A glutamate on one strand of LptC sat between two aromatic rings of a nanobody, accepting hydrogen bonds from a tyrosine and from the backbone of a nearby loop. LptC helps carry lipopolysaccharide toward the bacterial outer membrane, and the version targeted here came from Allochromatium warmingii. Every structure and outcome that follows was computed, with no laboratory measurement behind it.

The target: MWQRMALLGDARAWRLGMGLTVLGIGAWWLWRALPPDAERAPRLRQPDSIVWGLSALETDANGQPSRHLHTPQLRHYLDEHRSELDTPRLELYRAEGAPWLAEAQLGVVKDDGKQIRLSGAVQFNRAATAVNRAVHLETERLDLWPETGLAETDQPVRLESDGDSMTANGLKLWYLDDASRTNLHGRVRLRFMPESAPPAASAP

The starting nanobody, a 116-residue VHH: QVQLQESGGGLVQPGGSLRLSCAASGDISSIYFTGWYRQSPGKQRELVATISSGGGTFHVYSVKGRFTISRENAKNAWYLQMNSLKPEDTGVYYCHAFIGGRGSSWGQGTQVTVSS

In silico complex, binder last:
């Protein structure tokens, strides 16, 4: 029997920003996999649904791409309202310039996608264009709030941009702003290149 | 300390294909991410595609579905497979590496000409 249609329906079909499809598949697998609710049994924490080879594109209110998520495996936990992502790759589009590319060993999507936590060898990169400089950021944990375009960590962070480097014990970055804003928290060691104009004042 | 060597450019008819290669040498452990840029006649250099050290890719919309960036870690090389080439893809293609502590390194460029 041929399963070509199922193969065609995985990563590429999700490019239209159909996150609801992921939840629907998850609910269906939960229904089939759960034992009857007759007794409480000790067991390891188990997902209600698993999706392999996810590629999900979301658009903004104007129909423009806003973000694109890739992961080899997503595990949904219905009673925790969260999803876990293996080696997630996330493209965060901006109105102008190159997108931010986020990668990690593990991702957790919370609150119906309102918060994404990336953990383990986190990289947050932006390629250079005519309107922005190249940036590399690395840390052990990075929280993203896609609706506001905030990236935040309270972990040690290293940031590099065109020969400039900085380390800090925390960082806030607004990745949707045309001029990225950086707000460091805690005790930090800072290095700023003298050529750059003083950092623009941040808006809270 | 990172040297980039491009190859694979040339003349091709519309609808044809080319594969660009970029080989890196030197202190390659310091490369955070790599990519391809192009400069068309009369235009500024523009991004075409990037690939991170973790394998994540991005392609600009004008080439998405036609061009594919890839990386071969064992050879410290990355590639741009260009299919369905159009005359507007004509230009000089540069490979690029973003290097910790040093910023960007660029190749010398390779010419791609799409003309009937």
């Amino acid at each position: 029997m041929w399963q070509r249609m199922a193969l065609l329906g995985d990563a590429r079909a999700w490019r239209l920003g159909m996150g609801l499809t992921v939840l629907g598949i998850g609910a269906w697998w939960l229904w089939r996999a759960l034992p009857p609710d007759a007794e409480r049994a000790p067991r390891l924490r188990q997902p209600d649904s698993i999706v392999w080879g996810l590629s999900a594109l979301e658009t903004d209110a104007n129909g423009q791409p806003s973000r694109h998520l890739h992961t080899p495996q997503l595990r949904h936990y219905l009673d925790e309202h969260r999803s876990e992502l293996d080696t997630p790759r996330l493209e965060l589009y901006r109105a102008e310039g190159a997108p931010w590319l986020a990668e990690a060993q593990l991702g957790v999507v919370k609150d119906d996608g309102k918060q994404i936590r990336l953990s383990g060898a986190v990289q947050f990169n932006r390629a250079a264009t005519a309107v922005n400089r190249a940036v590399h950021l690395e840390t052990e944990r990075l929280d993203l709030w896609p609706e506001t375009g905030l990236a935040e960590t309270d972990q040690p962070v290293r940031l590099e941009s065109d020969g400039d480097s900085m380390t800090a014990n925390g960082l806030k970055l607004w990745y949707l702003d045309d001029a990225s804003r950086t707000n460091l928290h805690g005790r930090v060691r800072l290095r700023f290149m003298p050529e750059s104009a003083p950092p623009a004042a941040s808006a809270p | 300390q990172v040297q980039l060597q491009e190859s694979g450019g040339g003349l091709v008819q519309p609808g044809g294909s080319l594969r660009l290669s970029c080989a890196a040498s030197g202190d390659i452990s310091s490369i955070y991410f790599t990519g391809w840029y192009r400069q068309s006649p009369g235009k500024q250099r523009e991004l075409v595609a990037t690939i991170s050290s973790g394998g994540g890719t991005f392609h600009v919309y004008s080439v998405k579905g036609r061009f594919t960036i890839s990386r071969e870690n064992a050879k410290n090389a990355w590639y741009l497979q260009m299919n369905s080439l159009k005359p507007e893809d004509t230009g000089v293609y540069y490979c690029h590496a973003f290097i910790g502590g040093r910023g960007s390194s660029w190749g010398q460029g390779t010419q791609v000409t799409v003309s009937s």

Residues are numbered sequentially along each chain, without an antibody numbering scheme. The glutamate was the target's E160, flanked by the binder's Y32 in CDR1 and F98 in CDR3. The binder's F33 covered the target's N125 to A127, while CDR2 faced E103 and a patch formed by Y93, P99 and L101. Each round made several changes to the parent, the best design so far. All changes were in the binder, and the residues they touched were the target's.

Round 1 tried Y32W, F58V, F98G and G103Y. Y32 had rested on H136 and E160 and hydrogen-bonded to R158 and E160. F58 in CDR2 had covered Y93, P99 and L101, F98 had met A134, H136, E160 and S161, and G103 in CDR3 had grazed D162 and G163. Introducing these changes was predicted to lower binding sharply. No reliable pose emerged, perhaps because two rings and the tyrosine hydroxyl disappeared together.

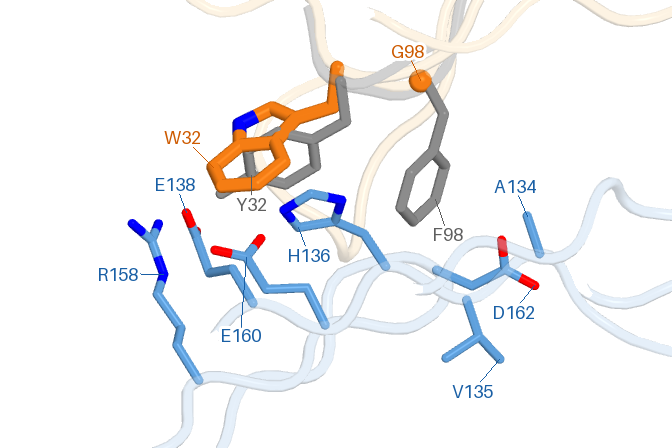
Y32W and F98G near the target's H136, R158 and E160, with old side chains in gray, new ones in orange and target residues in blue. These views use one predicted model apiece and draw its polar contacts as dashes; the description keeps to bonds found in a majority of the models.

Round 2 combined S52N, F98W and G100S. S52 in CDR2 had hydrogen-bonded to E103, F98 had lain between A134 and E160, and G100 in CDR3 had brushed E160. After these changes, the binder was predicted to bind more loosely. Its placement was uncertain, though tryptophan may have been too bulky for position 98.

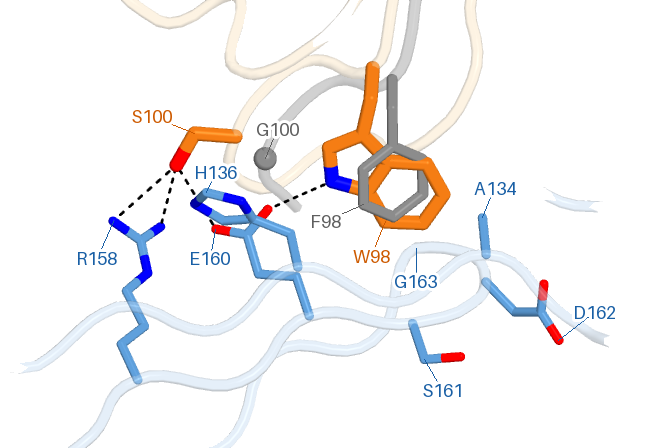
F98W and G100S beside the target's A134, H136 and E160.

Round 3 brought F33W, S52I and F58Y. F33 in CDR1 had lain along N125, R126 and A127, S52 had bonded to E103, and F58 had covered the P99 patch. Were the binder to take on all three, the predicted result would be a large improvement in binding, so this became the parent. W33 kept the old contacts and reached A134, V135 and H136. I52 traded the hydrogen bond for packing against L101 and E103, Y58 held the same patch, and F98 lost touch with S161. Burying more surface probably helped, though no single change could be credited.

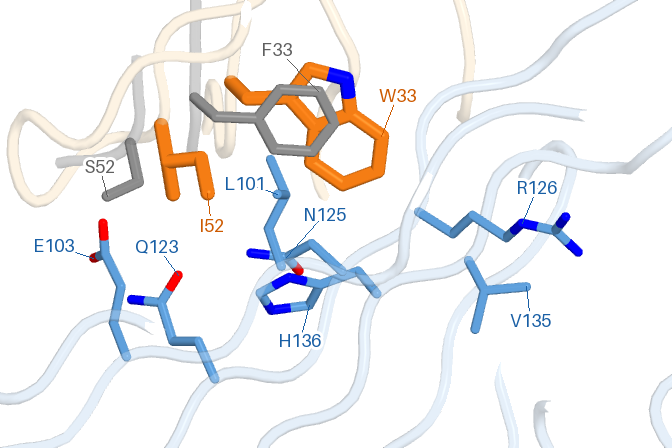
F33W and S52I with the target's L101, E103, N125 and V135.

Round 4 made S53N, Y58S and G100D. S53 in CDR2 had hydrogen-bonded to Q123, Y58 had sat on Y93, P99 and L101, and G100 had skimmed E160. As long as these were included, the binder was expected to underperform the parent by a wide margin. There was no dependable pose. Serine probably left the greasy patch bare, and aspartate may have been repelled by E160.

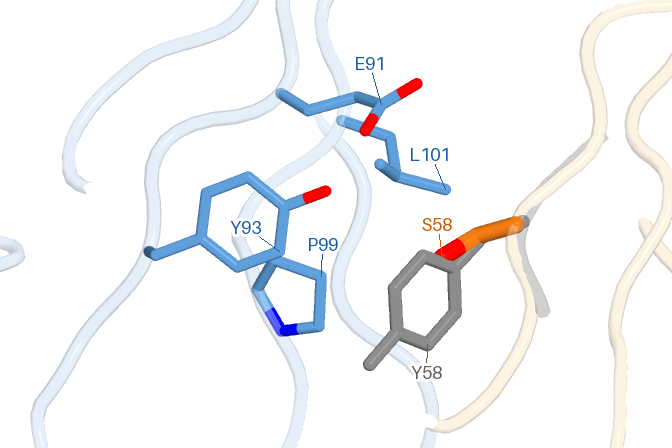
Y58S opposite the target's Y93, P99 and L101.

Round 5 tested Y32R, I52T, G54D and G56S. Y32 had bonded to R158 and E160, and I52 had leaned on L101 and E103. Of the CDR2 glycines, G54 had grazed E103 and G56 had bonded to it through the backbone. The computed outcome was a large loss of binding, with no settled pose. Arginine near R158 and aspartate near E103 could each have brought like charges together.

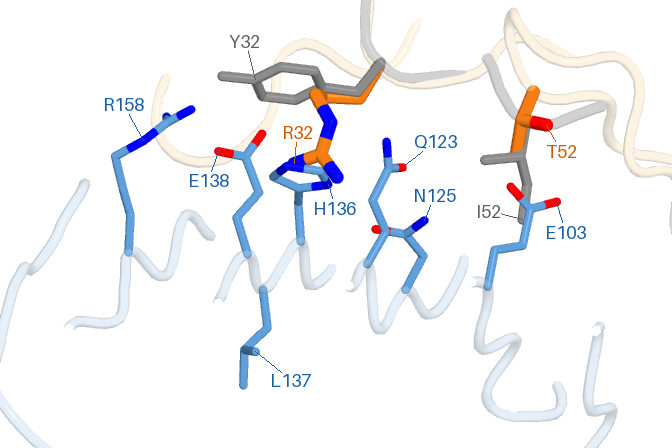
Y32R and I52T near the target's E103, H136 and R158.

Round 6 used Y32D, I52L, G54Q and I99L. Y32 had engaged H136, R158 and E160, I52 had touched L101 and E103, and G54 and CDR3's I99 had only skirted E103 and E160, respectively. When these entered the parent, predicted binding declined steeply. The complex could not be placed with confidence, but a short acid seemed a poor substitute for a ring lying against a glutamate.

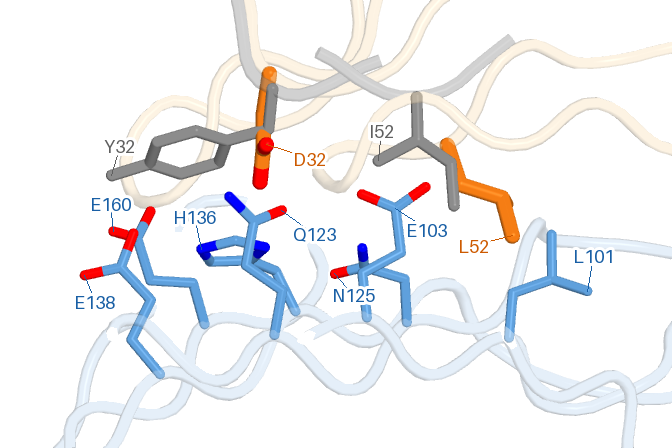
Y32D and I52L with the target's L101, E103, H136 and E160.

Round 7 applied W33F, I52T, Y58F and G100S. W33 had spanned N125 to A127 and A134 to H136, I52 had pressed on L101 and E103, Y58 had covered the P99 patch, and G100 had brushed E160. Introducing this set was predicted to raise binding, and it became the new parent.

T52 kept the packing on L101 and E103 and added a hydrogen bond to E103. Threonine, branched like isoleucine and hydroxyl-bearing like serine, plausibly suited a spot where a greasy residue adjoined an acid. F33 gave up V135 and H136, F58 held its patch, and S100 lightly touched R158 and E160. Elsewhere, the binder's T50 met A127 and F98 regained S161, while S53 lost its bond to Q123.

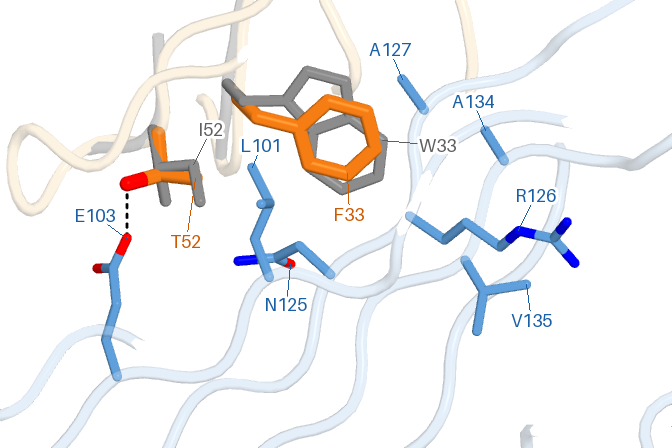
W33F and I52T against the target's L101, E103, N125 and A127.

Round 8 tried Y32A, F33Q and G101Y. Y32 had bonded to R158 and E160, F33 had covered N125 to A127 and A134, and the backbone of G101 in CDR3 had bonded to E160. After these changes, the binder was expected to bind far more loosely. A32 reached only H136, and Q33 touched N125 and bonded to the V135 backbone. Y101 kept the backbone bond and both packed against and bonded to R158. In CDR2, S53 bonded to Q123 and G55 to R89, while G56 let go of E103. The new hydrogen bonds apparently could not make up for two missing CDR1 rings.

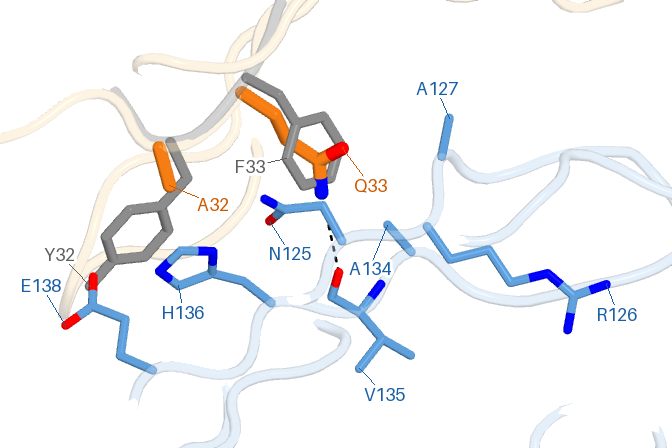
F33Q and Y32A near the target's N125, V135 and H136.

Round 9 paired Y32N and F58V with F98Y. Y32 and F98 had shared H136 and E160, with F98 also reaching A134, S161 and D162, and F58 had capped the P99 patch. Were the binder to adopt these, the expected result would be a heavy loss of binding. No trustworthy pose was found, and shrinking two rings was a plausible cause whatever the added hydroxyl at 98 did.

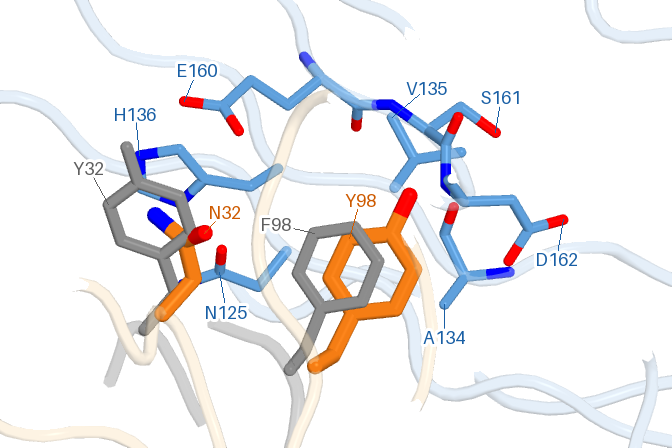
F98Y and Y32N beside the target's A134, H136, E160 and D162.

Round 10 made Y32F, G56L and T57I. Y32 had bonded to R158 and E160, G56 had offered its backbone to E103, and T57 in CDR2 had grazed E91 and L101. With these included, the binder was predicted to fall far behind the parent. F32 still rested on H136 and E160 but made no hydrogen bonds. L56 lost the backbone bond and lay against R89, E91, L101 and E103, while I57 just reached E91. The binder shifted, and its framework L47 left T129. The missing hydroxyl and a leucine among charged residues were both possible causes.

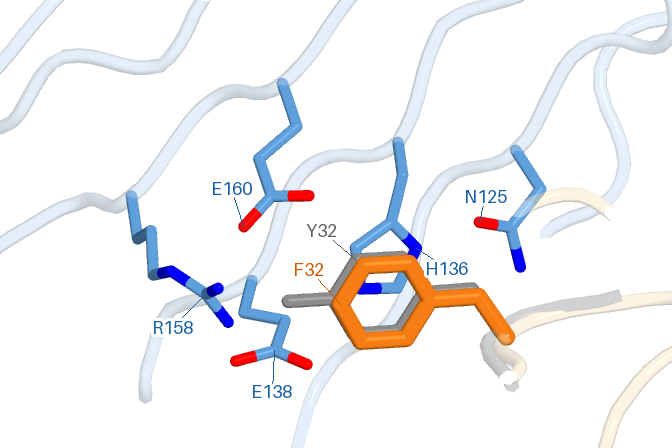
Y32F with the target's H136, R158 and E160.

Round 11 brought T52N, S53T and F98V. T52 had touched L101 and bonded to E103, S53 had skimmed Q123, and F98 had stretched from A134 to D162. The modelled outcome was a large loss of binding. N52 bonded to E103 and N125 but left L101, and T53 still only skimmed Q123. V98 kept just a faint contact with A134, while F33 lost A134 and T50 lost A127. Valine was probably too short to fill the ring's place.

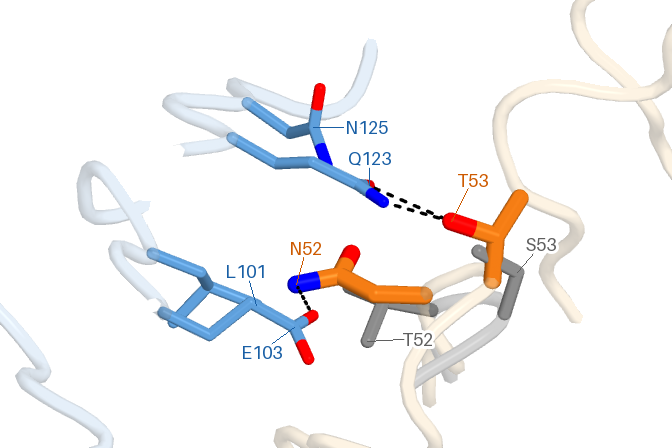
T52N and S53T near the target's L101, E103, Q123 and N125.

Round 12 combined G56K, F98Y, I99L and G101L. The backbones of G56 and G101 had bonded to E103 and E160, respectively, F98 had sat against H136 and its neighbors, and I99 had brushed E160. When these were introduced, computed binding dropped sharply, leaving no reliable pose. Long side chains may have crowded places where the backbone approached the target.

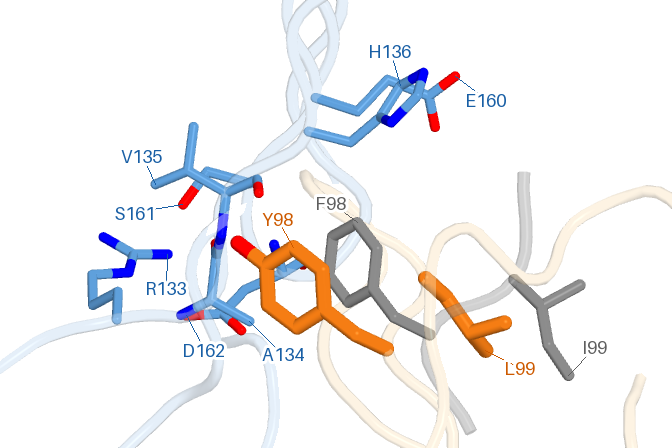
F98Y and I99L next to the target's H136, E160 and S161.

Round 13 tested F33V, G55A, F58L and G103R. F33 had covered N125 to A127 and A134, F58 had covered the P99 patch, G55 had grazed R89, and G103 had grazed D162 and G163. Introducing them was predicted to lower binding. V33 kept only N125, L58 met E91 and P99, A55 made no lasting contact, and R103 reached A197. The binder moved, gaining an S53 bond to Q123, while its K64 bonded to H68 and formed a salt bridge with E91. However, its L47, T50 and T52 lost T129, A127 and L101, respectively. Aliphatic side chains seemed to cover these surfaces less well than rings.

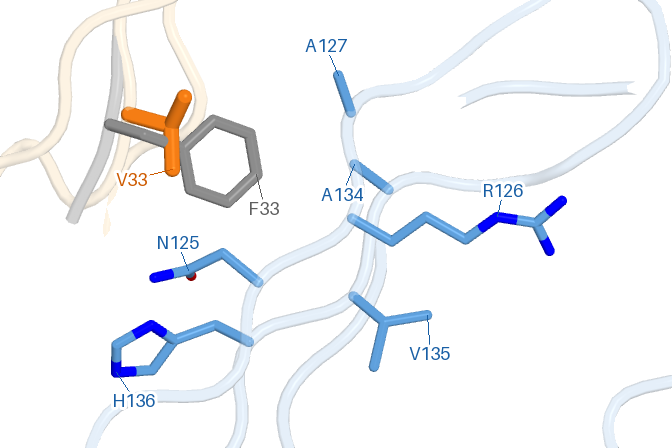
F33V facing the target's N125, R126, A127 and A134.

Round 14 used Y32D, T52L, G55A and S104T. Y32 had bonded to R158 and E160, T52 had met L101 and E103, G55 had skirted R89, and S104 in CDR3 had skirted A134 and D162. After these changes, the binder was predicted to bind much more loosely. The pose was unresolved, but aspartate may have repelled E160, and leucine had no hydroxyl to offer E103.

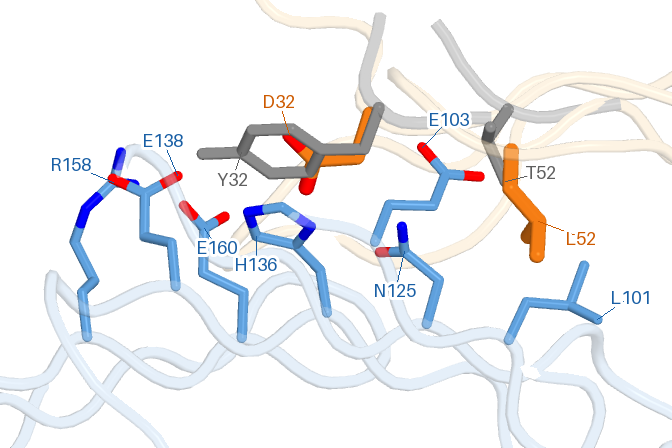
Y32D and T52L near the target's L101, E103, R158 and E160.

Round 15 applied F33H, T52N, G55L and G56D. F33 had lain along N125 to A127, T52 and G56 had both bonded to E103, and G55 had brushed R89. Were the binder to take these on, a large loss of binding would be expected. No convincing pose appeared, possibly because CDR2 lost two flexible glycines and gained an acid beside E103.

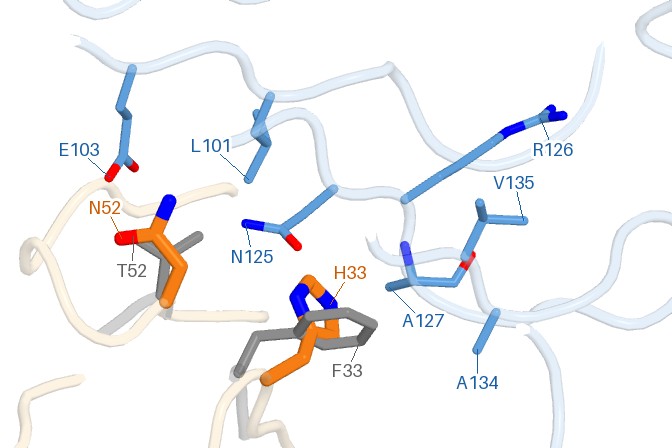
F33H and T52N with the target's E103, N125 and A127.

Round 16 made S53V, G55T and G103E. All three old residues had made only glancing contacts, S53 with Q123, G55 with R89, and G103 with D162 and G163. As long as these changes were included, the binder was predicted to trail the parent badly. It had no dependable pose, and such light contacts did not explain the loss. Strain in the CDR2 turn or repulsion from D162 might have contributed.

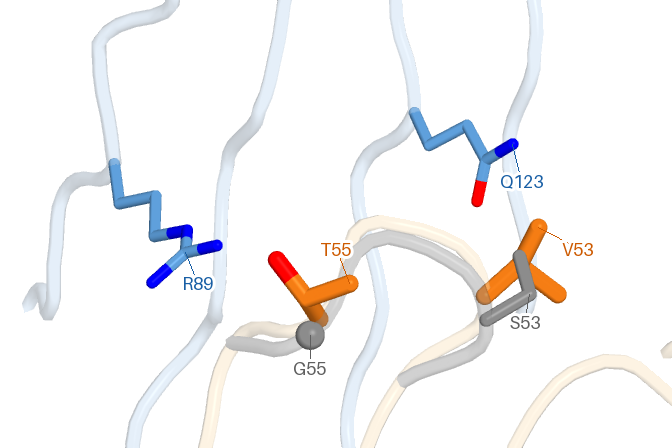
S53V and G55T near the target's R89 and Q123.

The best design overall came from round 7: QVQLQESGGGLVQPGGSLRLSCAASGDISSIYFTGWYRQSPGKQRELVATITSGGGTFHVYSVKGRFTISRENAKNAWYLQMNSLKPEDTGVYYCHAFISGRGSSWGQGTQVTVSS

It differed from the start only by S52T and G100S, yet was predicted to bind far better, with a confidently modelled interface. The two were never tested singly, though T52 made the more substantial contacts.

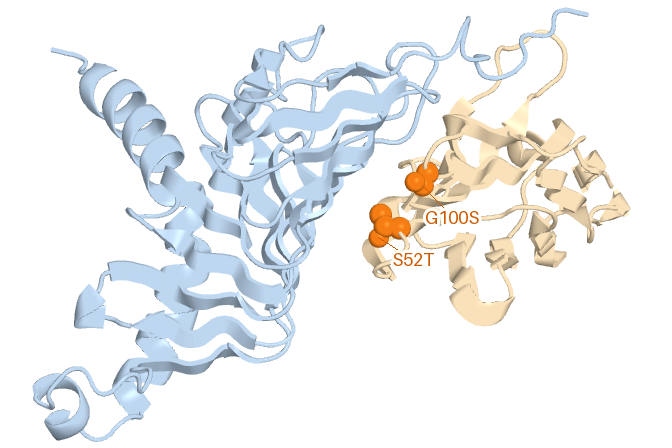
The final complex, with the target in pale blue, the binder in pale orange and the side chains that differ from the start as orange spheres.

Since changes always came in groups, the lessons are inferences. The predictions favor four aromatic anchors on the binder: tyrosine at 32 to bond with R158 and E160, phenylalanine at 98 against H136 and E160, phenylalanine or tryptophan at 33 over N125 to A127, and phenylalanine or tyrosine at 58 on Y93, P99 and L101. At 52 they favor a branched side chain that reaches L101, ideally threonine, which can also bond to E103. The binder's framework adds support, with Y37 on A128, L47 on A127 and T129, and R45 and W106 on P199.

The predictions also favor keeping the glycines at 54 to 56 and 101, where the backbones of G54, G56 and G101 bond to the target's R89, E103 and E160, respectively. They disfavor shrinking the rings, crowding those glycine positions, and placing acids near the target's E103, E160 or D162.